Researcher: The binder covers a largely helical surface of Doc toxin, the death on curing protein from Rhodopirellula, where hydrophobic side chains lie among polar and acidic ones.

The target sequence is: MKIQLSKAAANDIHEIETYTLSNFGTSQTLDFLGKLEDALTLISTQSAMGTLRPEFDPPNHQFRYQAILRSFIVVYEEHEESLLVAQIIHGSRNLLSELLRESGDETE

The starting minibinder, our first template, is: SEEQKKLLELLRGGFDGRPEYGGNKEKFIKAIKKELPNISEEDAKKVFRAQELLGYIQVDDKDENKFKLAPQQ

In silico complex, binder last:
């Protein structure tokens, strides 16, 4: 299954790159990007693993929400032959962080 | 810093206009080391992987050392 990034998701990654590079340097930034790619690849092989959250979906749309790397939530949908990544949200502080506890990663 | 700005340019697709990068992972890594002299080879390989993630290159299905430039954005 091919991975496609929405414009919003690409911008999310660029923001994380800028923040991480400024605060932690080159190695940590590139390590993050590699781990992100590995996590998205895993989701692409098991697209049903993310949780459905109708209360966070826009009208007439259904996304899945998957916690990755303990700090981020991947918002995605499956198309016929591709996984469309809609957003990548840093989940440290709001309701999306609480959703991670309900998504089947109950072990914290 | 100047090196951090160059890295961000590479991660934002600044690679597309450089014919010397075409098609070969080793050439790409060599070119990254020219742009970022202090980068480790391990990190330069991660820059290569990031190009595929971000959609700037398409790695060959059968030979991971070969790639082509993706259409702009």
């Amino acid at each position: 299954m091919k991975i496609q990034l929405s414009k919003a998701a690409a911008n999310d990654i660029h923001e994380i790159e800028t923040y991480t590079l400024s605060n932690f340097g080159t190695s940590q930034t590139l390590d993050f990007l590699g781990k992100l790619e590995d996590a998205l690849t895993l989701i692409s092989t098991q697209s049903a693993m993310g949780t459905l959250r109708p209360e966070f979906d826009p009208p007439n749309h259904q996304f899945r929400y998957q916690a990755i790397l303990r700090s981020f939530i991947v918002v995605y949908e499956e198309h016929e032959e591709s996984l469309l990544v809609a957003q990548i949200i840093h989940g440290s502080r709001n309701l999306l962080s609480e959703l991670l506890r309900e998504s089947g990663d109950e072990t914290e | 810093s100047e090196e951090q700005k160059k890295l961000l340019e590479l991660l934002r697709g600044g690679f597309d206009g450089r014919p010397e990068y075409g098609g070969n992972k080793e050439k790409f890594i060599k070119a990254i080391k020219k742009e970022l002299p202090n980068i480790s080879e391990e990190d330069a390989k991660k820059v290569f992987r990031a190009q595929e993630l971000l959609g700037y290159i398409q790695v060959d299905d059968k030979d991971e050392n070969k790639f082509k430039l993706a259409p702009q954005q």

Modeller: All structures and binding effects here are computed, and would need experiments to confirm them. Each mutant is compared with the template, the best design so far.

Researcher: What happens with p.Gln4Val and p.Ala50Asn in the binder?

Modeller: Gln4, in helix 1, rests against target Leu21 and hydrogen-bonds to its backbone. Ala50, in helix 3, grazes target Leu33. The pair is predicted to be strongly deleterious, with no reliable bound arrangement. Valine cannot make that hydrogen bond, and asparagine puts a polar group near a leucine, so either could be responsible.

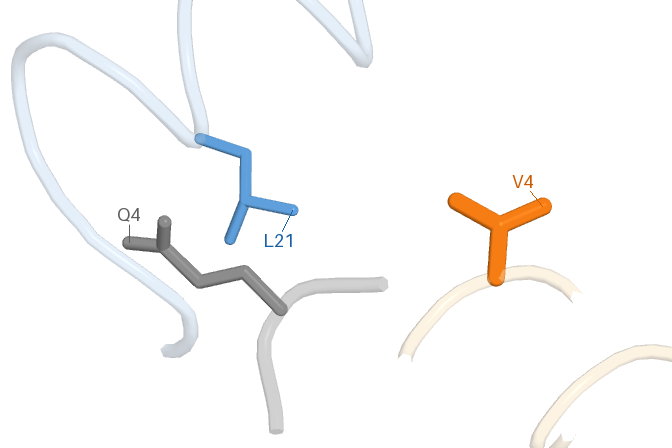
Binder p.Gln4Val is overlaid on the template's pose near target Leu21, with the old side chain gray, the new one orange and the target blue. The close-ups each come from a single predicted structure, whose polar contacts are dashed; the text goes by what most predictions agree on, which may be fewer bonds.

Researcher: And p.Gln4Glu with p.Leu53Val?

Modeller: Gln4 meets target Leu21, while Leu53, in helix 3, lies against target Glu37. This mutant is far less likely to bind, by the model, and cannot be placed with confidence. A charge beside target Leu21 or a shorter side chain at 53 might be the cause.

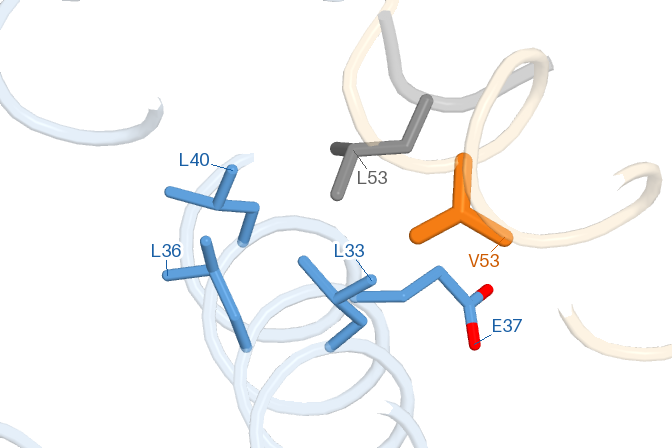
Binder p.Leu53Val is shown with target Leu33, Leu36, Glu37 and Leu40.

Researcher: What about p.Leu11Tyr alone?

Modeller: Leu11, in helix 1, contacts target Glu17 and Leu33. The predicted loss is large, and no dependable pose emerges. The rigid aromatic ring may be too bulky for the space leucine occupies.

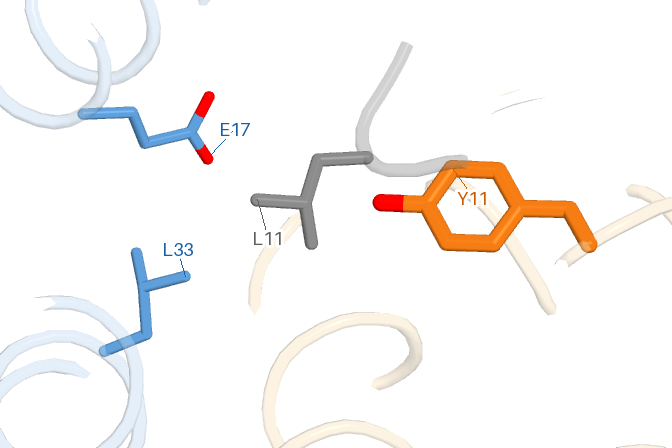
Binder p.Leu11Tyr is overlaid on the template's pose beside target Glu17 and Leu33.

Researcher: And p.Leu54Tyr?

Modeller: Leu54, in helix 3, sits against target Ile13 and His14. The substitution is computed to be favorable and enters the template. Tyrosine keeps those contacts, reaches target Leu5, Ala10 and Glu17, and hydrogen-bonds to target His14 and Glu17. Binder Leu53 also gains target Leu5, while binder Leu8 leaves target Glu17. A broad ring with a hydroxyl probably suits this partly hydrophobic, partly polar patch.

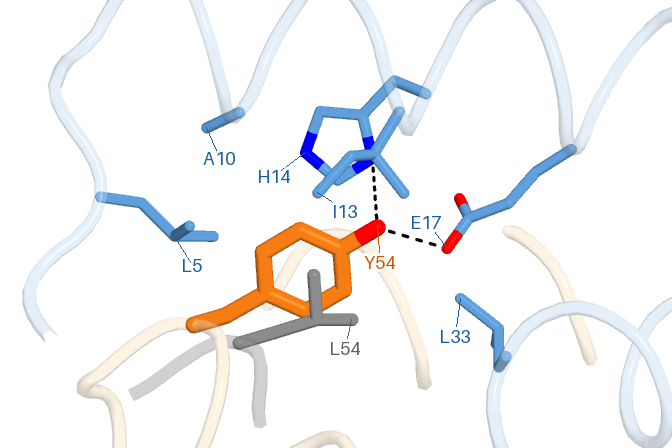
Binder p.Leu54Tyr is shown among target Leu5, Ala10, Ile13, His14 and Glu17.

Researcher: How do p.Arg49Asn and p.Gln58Lys fare?

Modeller: Arg49, in helix 3, forms salt bridges with target Glu37 and Asp38. Gln58, in strand 1, brushes target Lys2. Together the substitutions are predicted to be neutral, so the template stays. Asn49 hardly reaches target Glu37, and Lys58 puts a like charge near target Lys2. The salt bridges may contribute little, as is common when water competes for the charges.

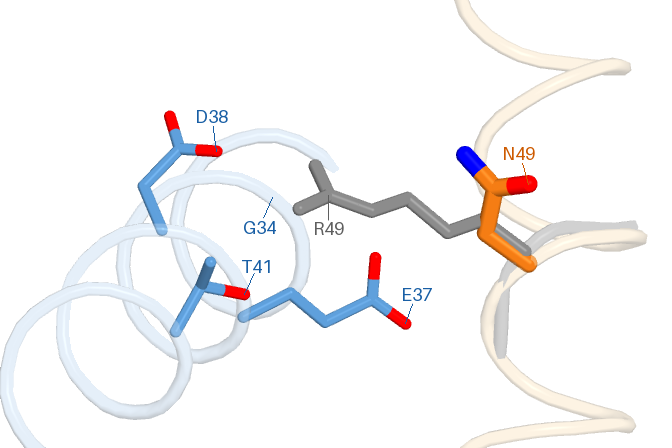
Binder p.Arg49Asn is shown with target Gly34, Glu37, Asp38 and Thr41.

Researcher: What of p.Leu7Ala with p.Tyr54Thr?

Modeller: Leu7, in helix 1, touches target Leu21 and Thr26, and Tyr54 spans the patch around target His14. Computed binding goes down sharply. Ala7 only skims its partners, while Thr54 retains just target Ile13 and His14, without hydrogen bonds. Both side chains shrink, so lost packing at either site could contribute.

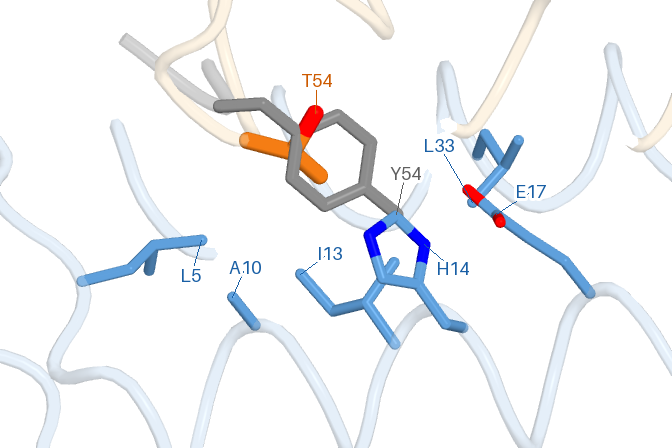
Binder p.Tyr54Thr is shown among target Leu5, Ala10, Ile13, His14 and Glu17.

Researcher: And p.Leu7Met with p.Ala50Gly?

Modeller: Leu7 lies against target Leu21 and Thr26, and Ala50 lightly touches target Leu33 and Glu37. The pair is computed to be strongly unfavorable. Met7 adds target Leu30 and the Gly50 backbone hydrogen-bonds to target Glu37, but the binder shifts. Binder Leu11 loses target Leu33, binder Tyr54 loses target Ala10, and binder Asp43 no longer hydrogen-bonds to target Ser27. Glycine may loosen helix 3, or methionine may displace helix 1.

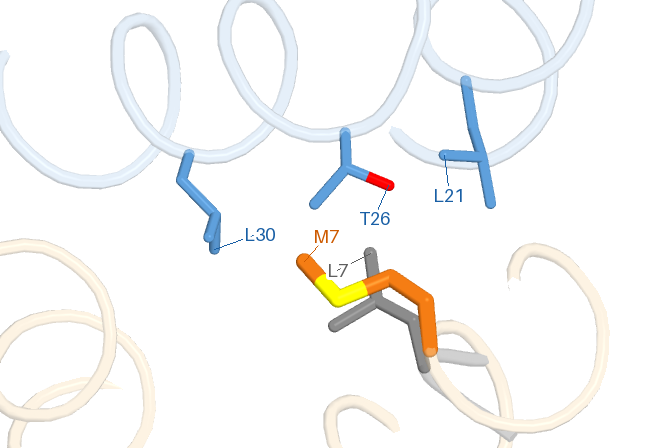
Binder p.Leu7Met is shown with target Leu21, Thr26 and Leu30.

Researcher: What do p.Ala50Ser and p.Tyr54Ile do?

Modeller: Ala50 grazes target Leu33 and Glu37, while Tyr54 supplies ring packing and hydrogen bonds to target His14 and Glu17. The result is a predicted loss. Ser50 just reaches target Leu33, and Ile54 makes only glancing contact with target Leu5, Ile13 and His14. Removing tyrosine plausibly outweighs some new packing elsewhere, although serine's share is unknown.

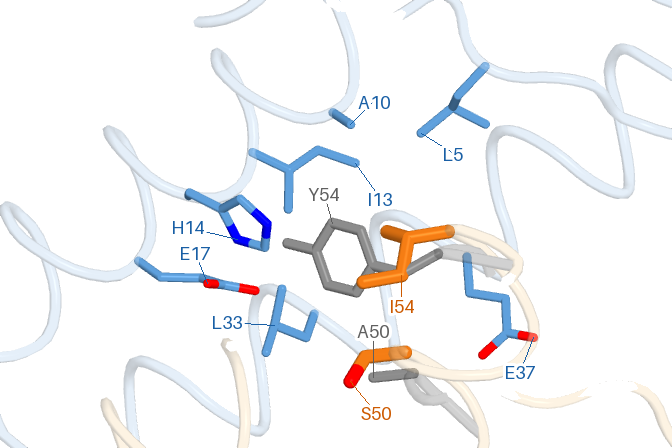
Binder p.Tyr54Ile and p.Ala50Ser are shown with target residues including Ile13, His14, Leu33 and Glu37.

Researcher: And p.Tyr54Gln by itself?

Modeller: Tyr54 covers target Leu5, Ala10 and Ile13 as well as its polar partners. The mutant is less likely to bind, by the model. Glutamine still hydrogen-bonds to target His14 and Glu17, and salt bridges appear elsewhere, but the ring's packing is gone and binder Leu53 leaves target Leu5. This suggests that hydrogen bonds alone cannot replace tyrosine.

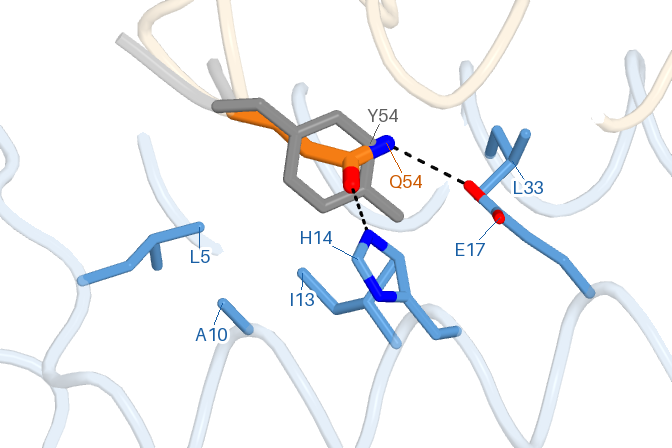
Binder p.Tyr54Gln is shown among target Leu5, Ala10, Ile13, His14 and Glu17.

Researcher: What about p.Gln4Asn?

Modeller: Gln4 touches target Leu21 and hydrogen-bonds to its backbone. The substitution is predicted to be beneficial, and Asn4 joins Tyr54 in the template. The shorter amide stays against target Leu21 without the hydrogen bond, so that bond appears dispensable. The contacts do not explain the improvement.

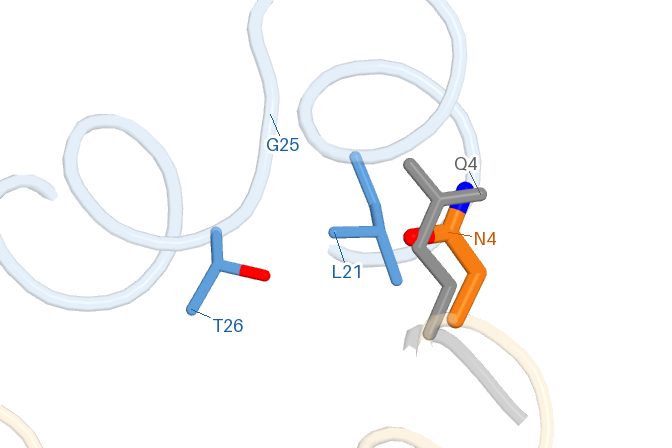
Binder p.Gln4Asn is shown with target Leu21, Gly25 and Thr26.

Researcher: How does p.Phe28Leu fare?

Modeller: Phe28, in helix 2, has no lasting contact with the target. Computed binding is about unchanged, and the template keeps phenylalanine. Leucine also stays off the interface, which probably accounts for this.

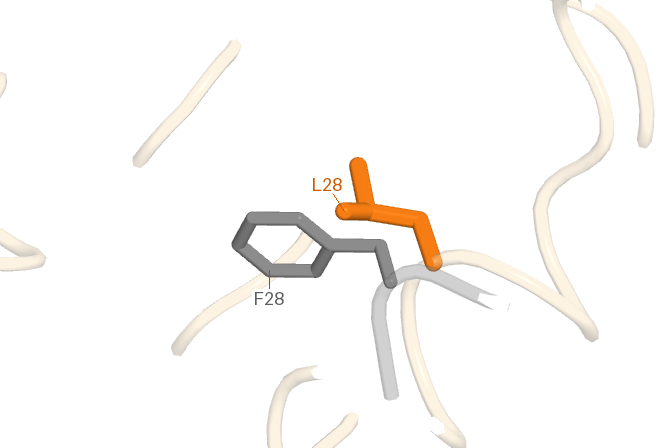
Binder p.Phe28Leu is shown with no target residue near enough to draw.

Researcher: And p.Ile39Leu?

Modeller: Ile39, in a loop, brushes target Leu30. The substitution is predicted to be neutral and is not kept. Leucine skims target Thr26 and Leu30, and such light contact seems not to distinguish the two isomers.

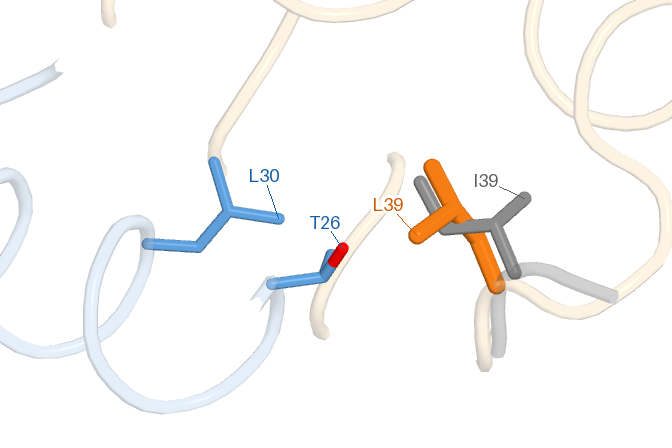
Binder p.Ile39Leu is shown near target Thr26 and Leu30.

Researcher: What happens with p.Asp16Lys and p.Lys46Ile?

Modeller: Asp16 is a loop residue with no persistent target partner, and Lys46, in helix 3, leans on target Leu30. Computed binding goes up, and both substitutions enter the template. Lys16 finds no partner either, whereas Ile46 covers target Leu30, Leu33 and Gly34. Binder Ile39 settles against target Leu30 and binder Ala50 against target Leu33, though binder Asp43 loses its hydrogen bond to target Ser27. Better hydrophobic packing is a plausible reason, but the charge reversal at 16 could also matter, and neither substitution is tested alone.

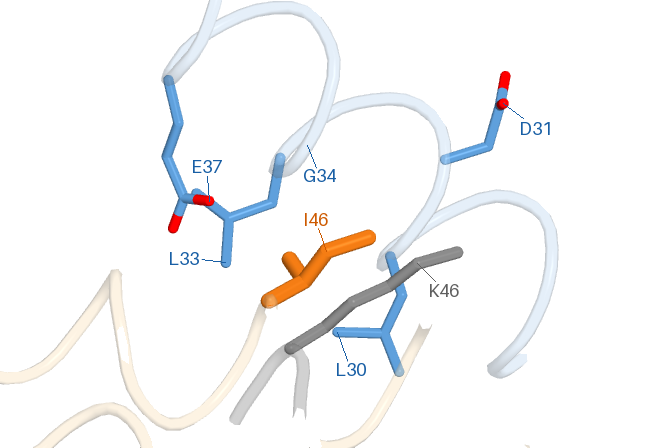
Binder p.Lys46Ile is shown with target Leu30, Asp31, Leu33, Gly34 and Glu37.

Researcher: And p.Ile39Leu on this template, together with p.Ala70Leu?

Modeller: Ile39 now rests on target Leu30, while Ala70, in a loop, makes no sustained contact. The mutant is about as likely to bind, by the model, so the template stands. Leu39 keeps target Leu30 and Leu70 stays unengaged, while binder Leu7 loses target Thr26. Again, either isomer seems adequate at 39.

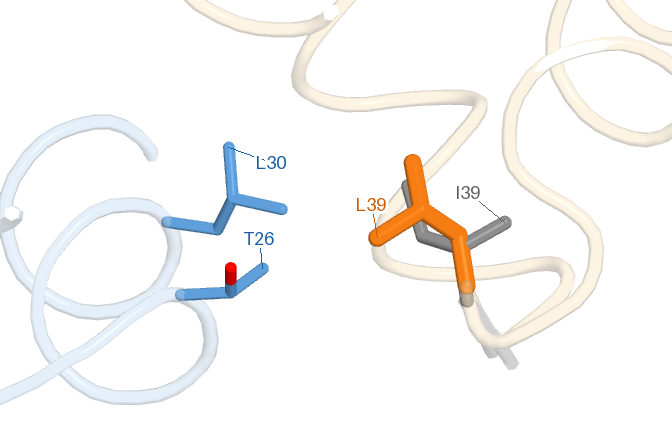
Binder p.Ile39Leu is shown beside target Thr26 and Leu30.

Researcher: What of p.Ala50Leu?

Modeller: Ala50 contacts target Leu33, and its backbone hydrogen-bonds to target Glu37. There is no clear predicted gain or loss, and alanine stays. Leucine keeps target Leu33 without the hydrogen bond. Binder Leu53 gains target Glu37, but binder Ile46 loses target Leu33 and binder Tyr54 loses target Leu5 and Ala10. The added bulk appears merely to redistribute the packing.

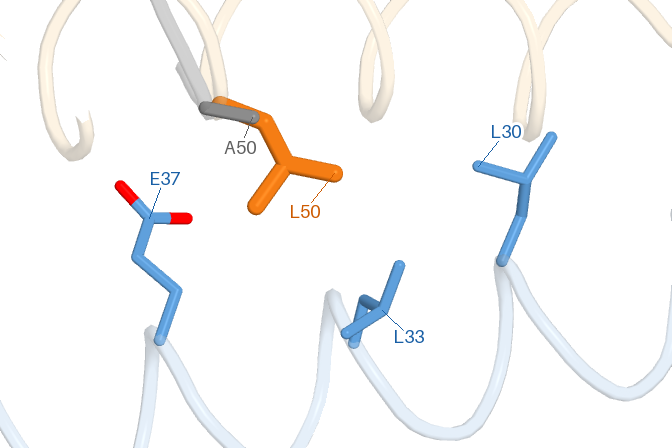
Binder p.Ala50Leu is shown with target Leu30, Leu33 and Glu37.

Researcher: How about p.Leu11Met?

Modeller: In this template, Leu11 lies against target Glu17. The substitution is computed to be unfavorable. Methionine keeps that contact and adds target Leu33, so the contacts do not explain the result. Ordering a more flexible chain may carry a cost. Taken with the tyrosine mutant, this suggests a site that prefers leucine's shape.

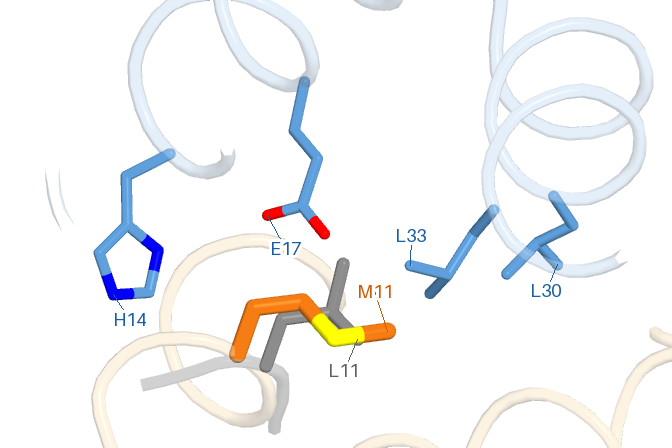
Binder p.Leu11Met is shown with target His14, Glu17, Leu30 and Leu33.

Researcher: And p.Leu53Val alone?

Modeller: Leu53 touches target Leu5. The substitution is predicted to be neutral and is not adopted. Valine holds the same contact, so a smaller hydrophobic residue seems sufficient. That points toward p.Gln4Glu as the cause of the earlier predicted loss when the two are paired, although the templates differ.

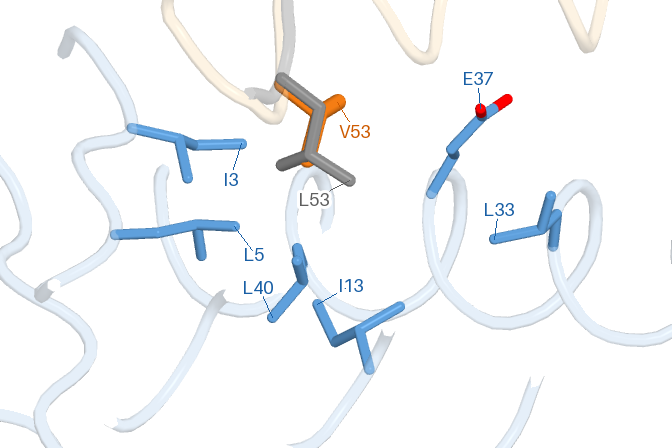
Binder p.Leu53Val is shown with target Ile3, Leu5, Ile13, Leu33, Glu37 and Leu40.

Researcher: Which design comes out best overall?

Modeller: It is the template carrying p.Gln4Asn, p.Asp16Lys, p.Lys46Ile and p.Leu54Tyr. By the model, it is far more likely to bind than the starting design, and its interface is predicted with confidence.

Its sequence is: SEENKKLLELLRGGFKGRPEYGGNKEKFIKAIKKELPNISEEDAKIVFRAQELYGYIQVDDKDENKFKLAPQQ

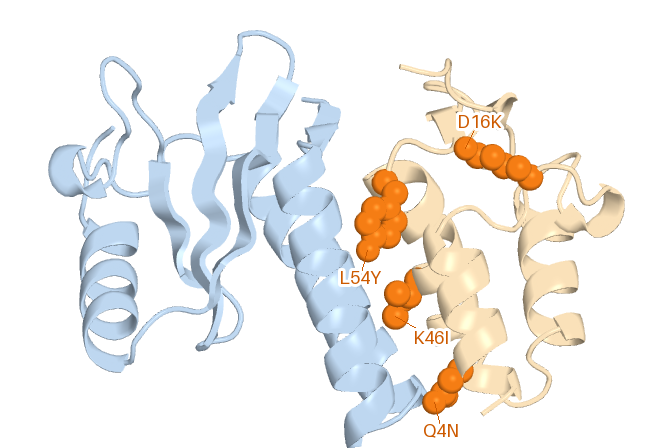
The final complex is shown with the target pale blue, the binder pale orange and side chains that differ from the start as orange spheres.

Researcher: What does this target want from a binder?

Modeller: The predictions favor an interface carried by binder helices 1 and 3. The clearest preference is for tyrosine at 54, whose ring covers target Leu5, Ala10 and Ile13 while it hydrogen-bonds to target His14 and Glu17. Around target Leu30 and Leu33, they favor a hydrophobic group of binder residues: Ile39, Ile46, Val47 and Ala50, with Ile46 supported only alongside Lys16.

In helix 1, they favor the short, neutral Asn4 against target Leu21, joined there by binder Leu7 and Leu8, and leucine at 11. Binder Arg12 makes polar contacts with target His14, Glu17 and Thr18, though its importance is untested. Binder positions 39, 50 and 53 accept some other aliphatic side chains, and the salt bridges from 49 appear optional.

The predictions argue against leucine or glutamine at 54 and against tyrosine or methionine at 11. On the less direct evidence of paired substitutions, they also disfavor valine or glutamate at 4, alanine or methionine at 7, asparagine, glycine or serine at 50, and threonine or isoleucine at 54.